# Substitutions in an antibody Fv against a DUF1918 domain

A phenylalanine on a β-strand, with leucine and other aromatic residues nearby, marks the site considered here. The target is a DUF1918 domain-containing protein from Agromyces, possibly a single domain of it, and the binder is an antibody Fv. All structures and binding changes below are computational predictions rather than experimental observations.

Target sequence: MEVIELRQTRELAAGDTLVNVHGRRFEVTKLVRVGRGIRVHYLTPEGDPGFFTAAPDAMSRVAAPIVVGSHAA

Starting design: VH: QVQLQQSGTELKKPGASVKISCKATGYDVVDYKMEWIKQRPGHGLEWIGEIFAQFVVINYNENFKGKATFTANTSSNTVYMQLSSLTSEDSAVYYCARRGSRPYLDYWGQGTLVTVSA VL: DIVMTQSQKFMSTSVGDRVSVTCKASQNVDDFLAWYQEKPGQSPKTLIYSTSTRHSGVPDRFTGSASGTDFTLTITNVQSEDLAEYFCQQGYDYLLTFGGGTKLEIK

Co-folded model of the target and the binder:
């Protein structure tokens, strides 16, 4: 199962799942350094491309696997 | 149809805080970044920062870190900016503006005048 | 920071003239350049985005162009209602910066 964690933009990778405030899931496809920031490319649930640019230390909502031991929800 | 309605004029004393609201109609605030802009006579337009409520991604202008804080209430379709530890330098008109899909500000709020005086 | 320079702070022109407002970026911003119009007593309005694309409802006498990092807003057949301050803005990354503005007077 998965939980929502806050992750720094610099720690995102292609294949990560961003989860919006409504619970919709967006696949990260590519990250590109742009000036001081990182441009995060993603696919919407409908398959349409999108992006946002953020500071490397800015946080976003990411779906992450529960750590082994199954003690977290 | 898209409209950004800001809260009204604020008169504050130094050291206080203020919270400005920006209520959107005609679209879901989750879908677009909301930008905050400061305008003082003779200083042009200064970008304060932005919130992308979709993923709760917040970017600040370095000059406003610690001064400005952004939040959103998605159920009321409203974005907020709080300014802390007010000084006379914070006296300005503050705008919220929606960032379009190409990085430009396509809709602007009407502005909120904040006056800080002893 | 990407600095946006509008070297002309004031410009004066007459109805029917052609005028060009310039803006220089301190580095490449691709086409992420917008122009705004602020009339006295009103909030800014978007004129041009993506360097040359007119926002909805903007007359075709407003055009945007670029050469490298030099950007130009051209107003042909200037009208009295064009009395305003004009700002450029770059959005290359997350940090937005604005030019200092150019005040256009109509004689």
């Amino acid at each position: 199962m998965e939980v929502i964690e806050l992750r720094q933009t610099r720690e995102l990778a292609a294949g990560d799942t961003l989860v919006n405030v409504h619970g919709r899931r967006f696949e990260v496809t590519k990250l590109v350094r742009v000036g001081r920031g990182i441009r995060v490319h993603y696919l919407t649930p409908e398959g349409d491309p999108g992006f946002f640019t953020a500071a490397p230390d800015a946080m976003s909502r990411v779906a992450a696997p529960i750590v082994v031991g199954s003690h977290a929800a | 149809q898209v409209q950004l309605q800001q809260s009204g004029t604020e008169l504050k004393k130094p050291g206080a805080s203020v919270k400005i609201s920006c209520k959107a109609t005609g679209y879901d605030v989750v879908d677009y970044k909301m930008e905050w802009i400061k305008q003082r006579p003779g200083h042009g337009l200064e970008w304060i920062g932005e919130i992308f409520a979709q993923f709760v991604v917040i970017n600040y202008n370095e000059n406003f870190k610690g001064k400005a804080t952004f939040t959103a209430n998605t159920s009321s379709n409203t974005v907020y900016m709080q300014l802390s530890s007010l000084t006379s330098e914070d006296s300005a008109v503050y705008y919220c503006a929606r960032r379009g899909s190409r990085p430009y500000l396509d809709y602007w709020g009407q502005g909120t005048l904040v006056t800080v005086s002893a | 920071d990407i600095v946006m320079t509008q070297s002309q702070k004031f410009m004066s022109t007459s109805v029917g003239d052609r005028v060009s407002v310039t803006c220089k970026a301190s580095q490449n911003v691709d086409d992420f350049l917008a122009w705004y119009q602020e009339k006295p007593g009103q909030s800014p309005k978007t004129l041009i985005y993506s360097t040359s694309t007119r926002h909805s409802g903007v007359p075709d006498r407003f055009t945007g162009s670029a050469s490298g990092t030099d950007f130009t807003l051209t107003i042909t057949n200037v009208q009295s209602e064009d009395l305003a301050e004009y700002f450029c803005q770059q959005g290359y990354d997350y940090l937005l910066t604005f030019g200092g503005g150019t005040k256009l007077e109509i004689k």

Numbering runs sequentially along each chain and follows no antibody scheme. Binder residues carry the prefix VH or VL, and unprefixed residues belong to the target.

At the start, CDR-H2 lies against target F52 and the surface around L18, N20 and F26, while CDR-H1 reaches V21 and H22. CDR-L3 covers V34, the R36 loop and T53 to A55. Each design is made from the running best, initially the starting design, and compared with it.

## Design 1: VH F55H

Predicted effect on affinity, VH F55H: strongly detrimental. In CDR-H2, VH F55 rests against L18, V19, N20, F26, Y42 and F52. Histidine keeps only L18, F26 and F52, although it gains a backbone hydrogen bond with R61. Neighbouring VH Q54 loses its hydrogen bonds to N20 and V21. A smaller, polar ring probably suits this largely hydrophobic patch poorly.

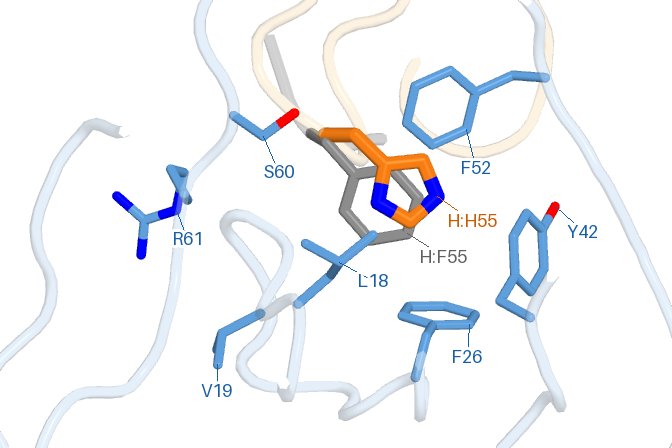
VH F55H near target L18, F26, F52 and R61, with the old side chain in gray, the new one in orange and target residues in blue. These views use one predicted model apiece and draw its polar contacts as dashes; a bond that most other predictions lack is treated as absent in the text.

## Design 2: VL Y94R

Should the binder carry VL Y94R, its affinity is predicted to fall. The CDR-L3 tyrosine spans R36, G37, T53, A54 and A55, whereas arginine reaches only T53 and A54. The hydrogen bond from VH K33 to the T53 backbone also disappears. A broad ring likely covers this surface better than a flexible chain, whose positive charge may also be unwelcome near R36.

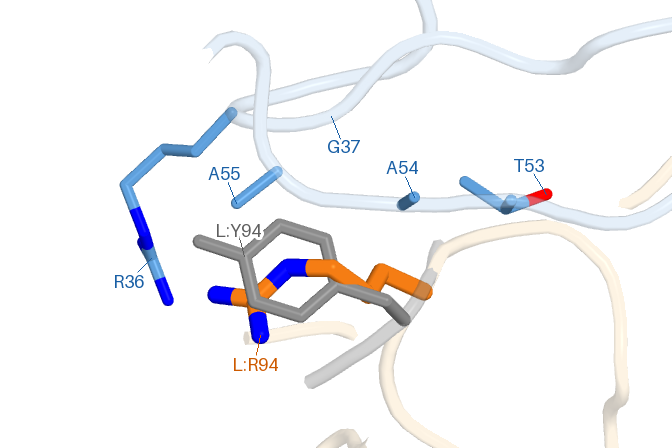
VL Y94R beside target R36, G37 and T53 to A55.

## Design 3: VH N59P + VL D93S

The VH N59P + VL D93S variant's predicted affinity decreases sharply. In the running best, VH N59 touches A54 and hydrogen-bonds to the backbone of T53 and A55, while VL D93 touches V34 and bonds to the R36 backbone. The variant has no reliably modelled pose. Proline cannot donate hydrogen bonds and serine has a shorter reach than aspartate, so either could be responsible.

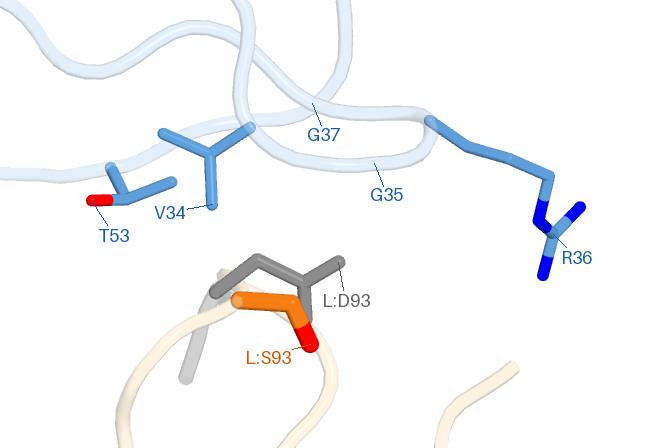
VL D93S with target V34, G35, R36 and G37.

## Design 4: VL D93M

Predicted effect on affinity, VL D93M: detrimental. Methionine gives up the aspartate's hydrogen bond to the R36 backbone and merely grazes V34, R36, G37 and T53. A new hydrogen bond from VL Y94 to R36 does not compensate. The exposed backbone of this loop appears to favor a compact polar partner.

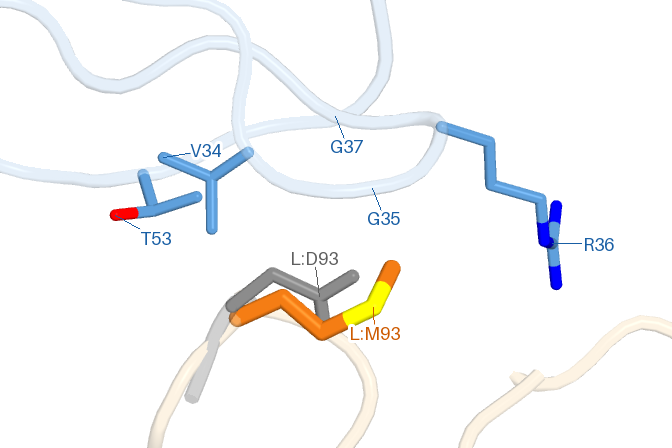
VL D93M beside target V34, R36, G37 and T53.

## Design 5: VH F55Q

With VH F55Q, affinity is expected to fall steeply. Glutamine hydrogen-bonds to the R61 backbone but retains only L18 and F52 from the phenylalanine's packing. VH V57 also comes away from F52 and S60. As with histidine, a polar bond at the rim seems a poor exchange for covering the hydrophobic patch.

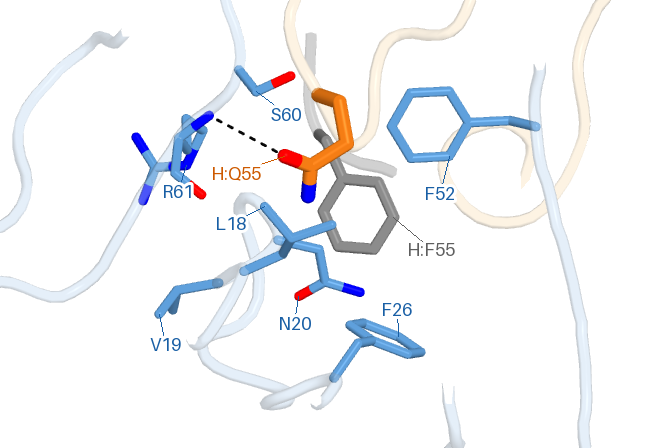
VH F55Q among target L18, F26, F52 and R61.

## Design 6: VL F32A

The VL F32A variant's predicted affinity increases. In CDR-L1, the phenylalanine lies against R39, while alanine makes no persistent contact with the target. VL Y92 also loses its backbone hydrogen bond to R39, and VH D28 and VH V30 loosen from H22.

These losses do not explain the gain. Removing a bulky ring may let the Fv settle more comfortably, but that is conjecture. VL F32A is carried forward, and this design becomes the running best.

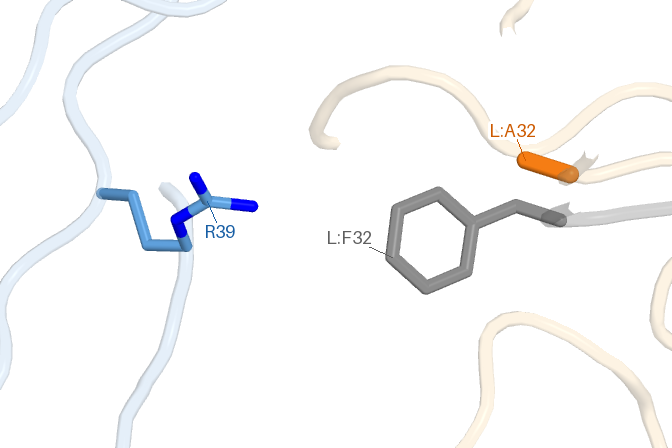
VL F32A next to target R39.

## Design 7: VH Q54I

Predicted effect on affinity, VH Q54I: strongly detrimental. Isoleucine preserves the glutamine's packing against N20 and its backbone hydrogen bond with V21, but cannot make the side-chain hydrogen bond to N20. Nearby, VH F55 loses V19 and VH V57 loses S60. The amide probably both satisfies N20 and helps position CDR-H2.

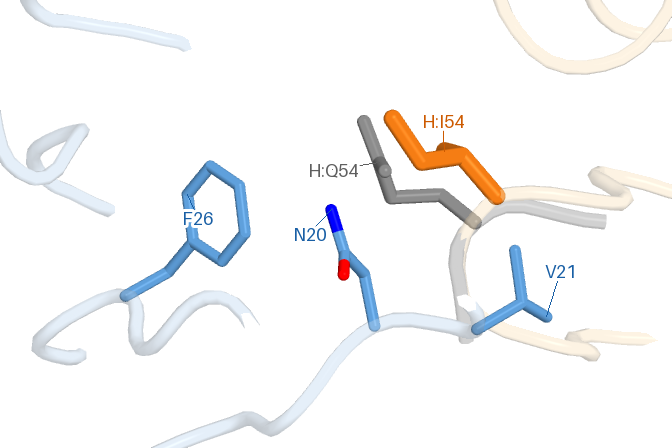
VH Q54I with target N20, V21 and F26.

## Design 8: VH D28E

Should the binder carry VH D28E, its affinity is expected to hold steady. In the running best, this CDR-H1 aspartate only brushes H22, and the longer glutamate finds no lasting contact. There seems to be little here to lose, and the substitution is not kept.

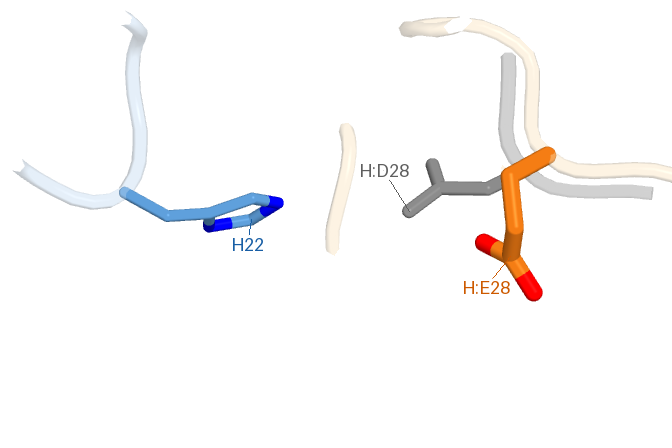
VH D28E near target H22.

## Design 9: VH V56F + VH S101E

The VH V56F + VH S101E variant's computed affinity decreases. Valine in CDR-H2 lies against R61, and phenylalanine keeps that contact while adding V21. In CDR-H3, neither serine nor glutamate engages the target consistently. The contacts do not account for the decline, and the added bulk cannot be separated from the added charge.

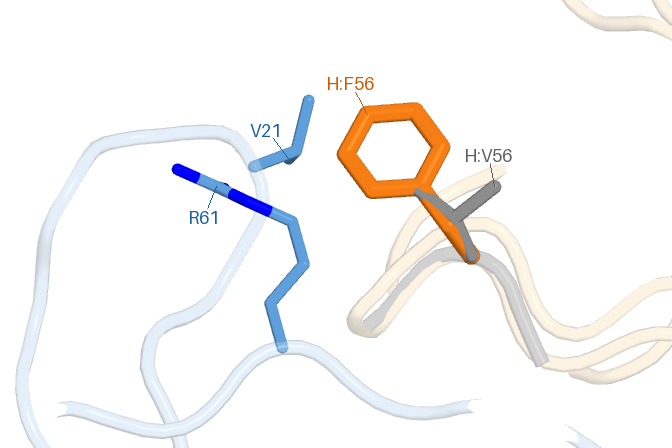
VH V56F with target V21 and R61.

## Design 10: VH F52H

Predicted effect on affinity, VH F52H: strongly detrimental. VH F52 packs against the target residue of the same number, F52, which histidine scarcely reaches. VH F55 loses V19 and VH V57 loses S60, although VL Y94 gains contact with R36. The pairing of nonpolar rings likely steadies the surrounding loop.

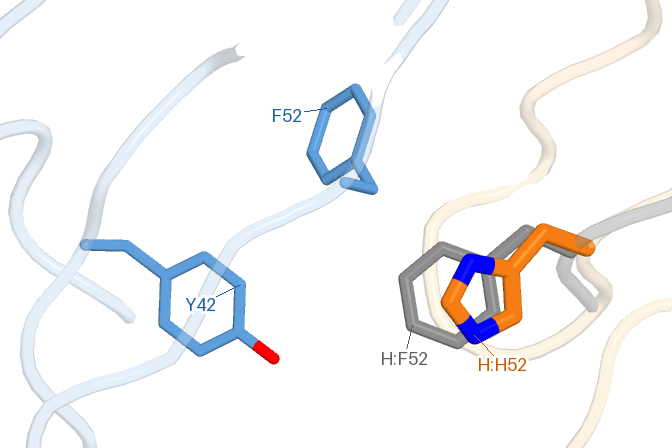
VH F52H near target Y42 and F52.

## Design 11: VH N59R + VL Y92R

If the binder carries VH N59R + VL Y92R, its predicted affinity drops steeply. The asparagine bonds to the backbone of T53 and A55, and the CDR-L3 tyrosine lies over V34 and G35. With both replaced, no dependable pose emerges. Long, positive side chains may fit poorly against these small residues, but neither substitution can be blamed individually.

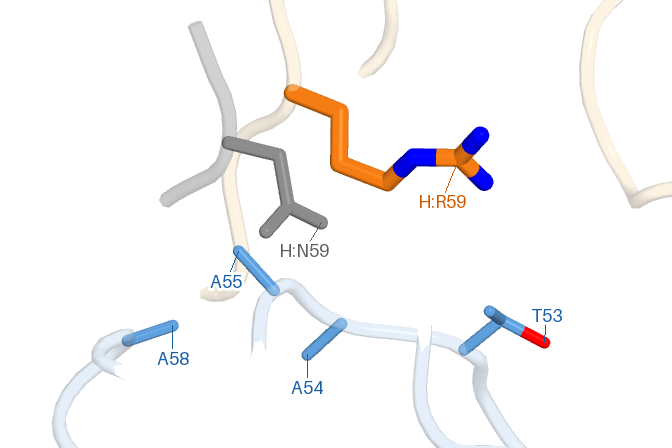
VH N59R beside target T53, A54, A55 and A58.

## Design 12: VH V57I + VL Y92T

The VH V57I + VL Y92T variant's predicted affinity decreases. Isoleucine retains the valine's contacts with F52 and S60. Threonine only skims V34, where tyrosine covers both V34 and G35. The lost aromatic cover is a plausible cause, though crowding by the larger isoleucine cannot be excluded.

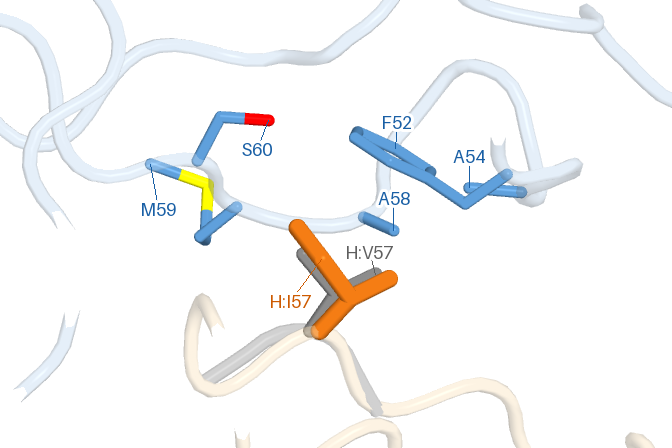
VH V57I with target F52, A54 and S60.

## Design 13: VH F55W + VH I58R

Predicted effect on affinity, VH F55W + VH I58R: strongly detrimental. Tryptophan keeps the phenylalanine's partners except V19, while arginine, like the isoleucine it replaces, hardly touches A58. VH V56 gains V21 and VH V57 loses S60. Such modest changes do not readily explain so large a decline. The bigger ring or the new charge might distort CDR-H2.

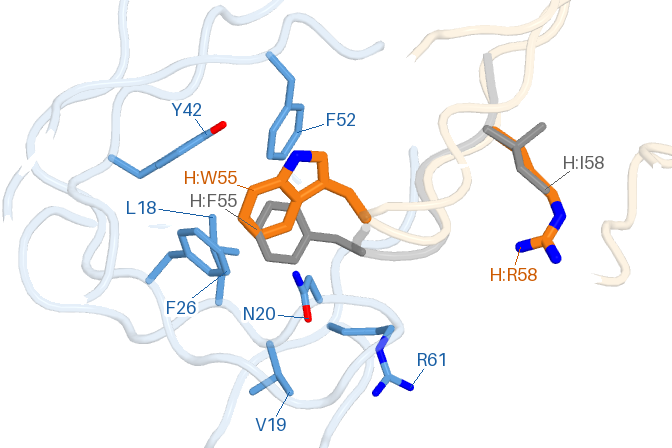
VH F55W + VH I58R with target L18, V19, F26, Y42 and F52.

## Design 14: VH F55I

Should the binder carry VH F55I, its affinity is predicted to fall sharply. The phenylalanine's broad contact, from L18 across to F52, gives way to a complex that cannot be modelled with confidence. Isoleucine is hydrophobic, but it branches close to the backbone and probably lacks the reach and flat face this patch needs.

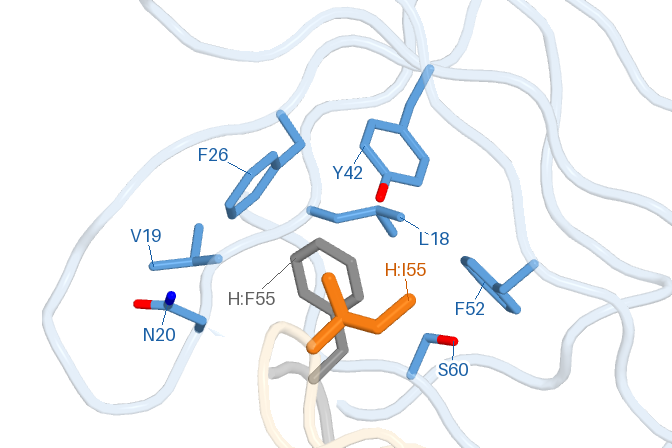
VH F55I near target L18, F26, Y42 and F52.

## Design 15: VH D28Y

The VH D28Y variant's predicted affinity is essentially maintained. Tyrosine forms no stable contact in place of the aspartate's glancing one with H22. Together with the glutamate result, this suggests a peripheral position that tolerates different sizes and charges. The running best is unchanged.

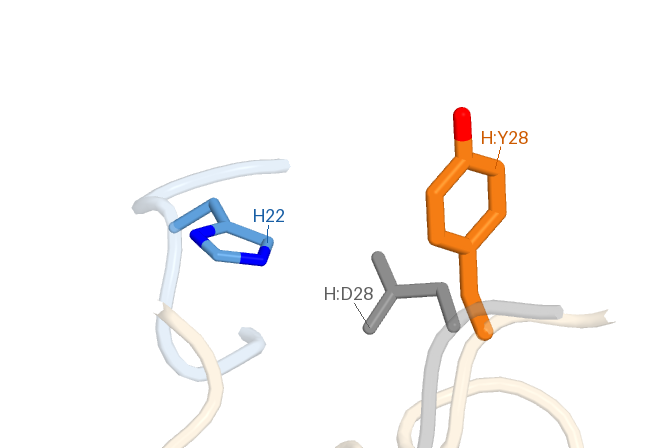
VH D28Y near target H22.

## Design 16: VH V30I + VL L95W

Predicted effect on affinity, VH V30I + VL L95W: beneficial. In CDR-H1, the valine's packing against V21 becomes light isoleucine contact with N20, V21 and H22. In CDR-L3, leucine hardly reaches R36, whereas tryptophan packs against it.

An indole ring offers a broad face for arginine and can support a cation–π interaction. That is a plausible source of the gain, although neither substitution is tested alone. Both are carried forward with VL F32A in the new running best.

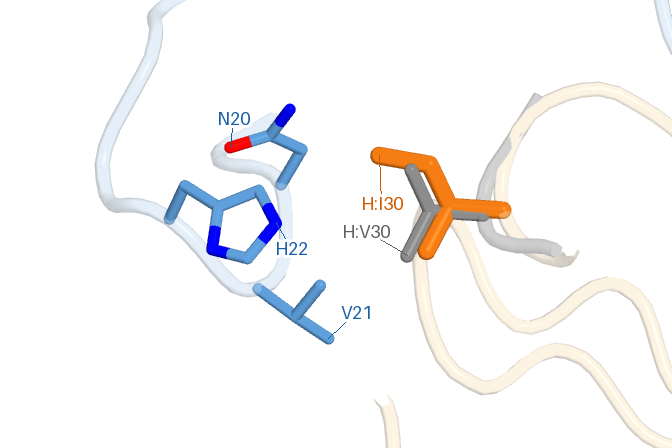
VH V30I with target N20, V21 and H22.

## Design 17: VH F55L

With VH F55L, affinity is expected to fall markedly. Leucine holds L18, F26, Y42 and F52 but loses V19 and N20. VH Q54 gains F26 while losing its packing on N20 and its backbone bond with V21, and a new hydrogen bond from VH T74 to H22 does not make up the difference. Across the replacements at this position, the phenyl ring's shape appears to matter as well as its hydrophobicity.

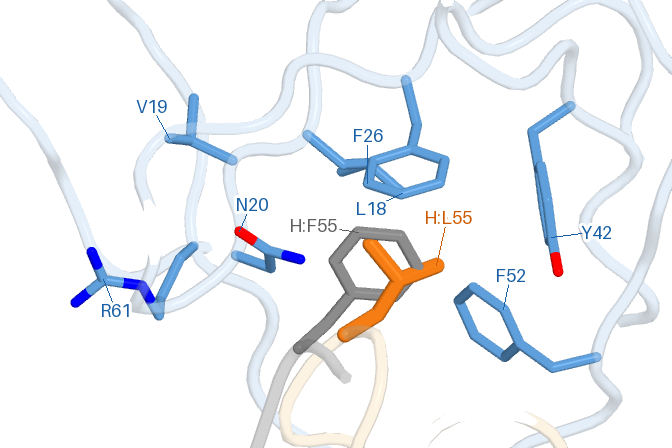
VH F55L among target L18, V19, N20, F26, Y42 and F52.

## Design 18: VH V57Y

The VH V57Y variant's predicted affinity decreases sharply. Valine sits against F52 and S60, whereas tyrosine lies against A54 and A58. VH F55 loses V19 and N20, and VH Q54 loses its backbone bond with V21, despite new contacts from VH Q54 to F26 and from VH I30 to H22. The ring is probably too large for the valine's place and shifts the loop.

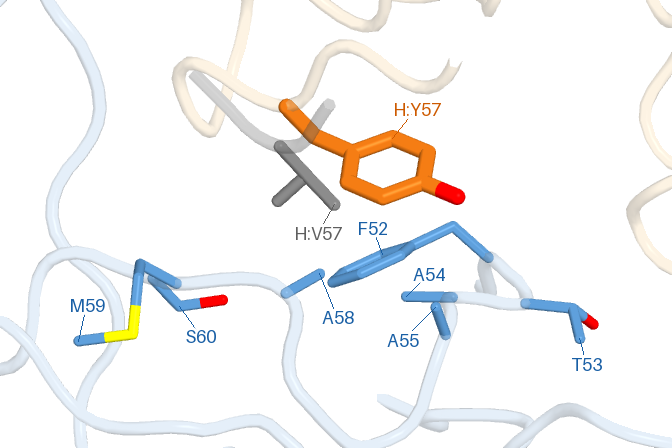
VH V57Y with target F52, A54, A58 and S60.

## The final design

The best design overall is design 16, which carries VH V30I + VL F32A + VL L95W. Its interface is modelled with confidence, and its predicted binding is far better than that of the starting design.

Final design: VH: QVQLQQSGTELKKPGASVKISCKATGYDVIDYKMEWIKQRPGHGLEWIGEIFAQFVVINYNENFKGKATFTANTSSNTVYMQLSSLTSEDSAVYYCARRGSRPYLDYWGQGTLVTVSA VL: DIVMTQSQKFMSTSVGDRVSVTCKASQNVDDALAWYQEKPGQSPKTLIYSTSTRHSGVPDRFTGSASGTDFTLTITNVQSEDLAEYFCQQGYDYWLTFGGGTKLEIK

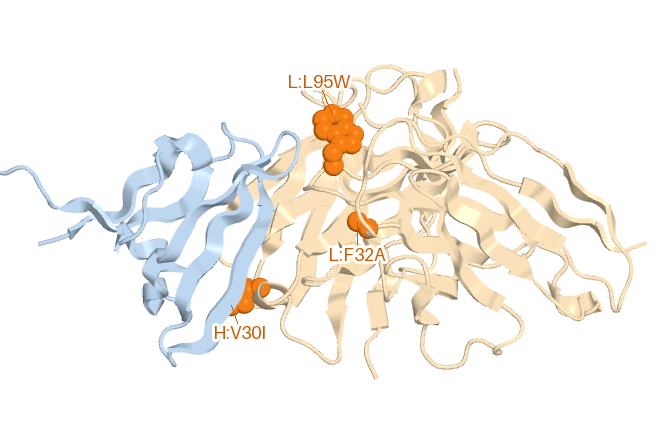
The final complex, with the target in pale blue, the binder in pale orange and side chains that differ from the start as orange spheres.

## What this target wants from a binder

The predictions favor a closely fitted CDR-H2. Phenylalanine at VH 55 covers the patch around L18, F26, Y42 and F52, with another phenylalanine at VH 52 and a compact valine at VH 57 also meeting target F52. Glutamine at VH 54 supplies the hydrogen bond to N20. VH N59 and VH K33 bond to the backbone of A55 and T53 respectively, though neither is tested alone.

Around the R36 loop, the predictions favor aspartate at VL 93 and tyrosine at VL 94, while VL D1 forms a salt bridge with R36. Tyrosine at VL 92, tryptophan at VL 95 and isoleucine at VH 30 have support only from paired substitutions. Alanine is preferred to phenylalanine at VL 32, and VH 28 appears tolerant.

The changes to avoid, on these predictions, are polar or aliphatic replacements for VH F55, histidine at VH 52, a large ring at VH 57, arginine at VL 94, and nonpolar side chains in place of the hydrogen-bonding VH Q54 and VL D93.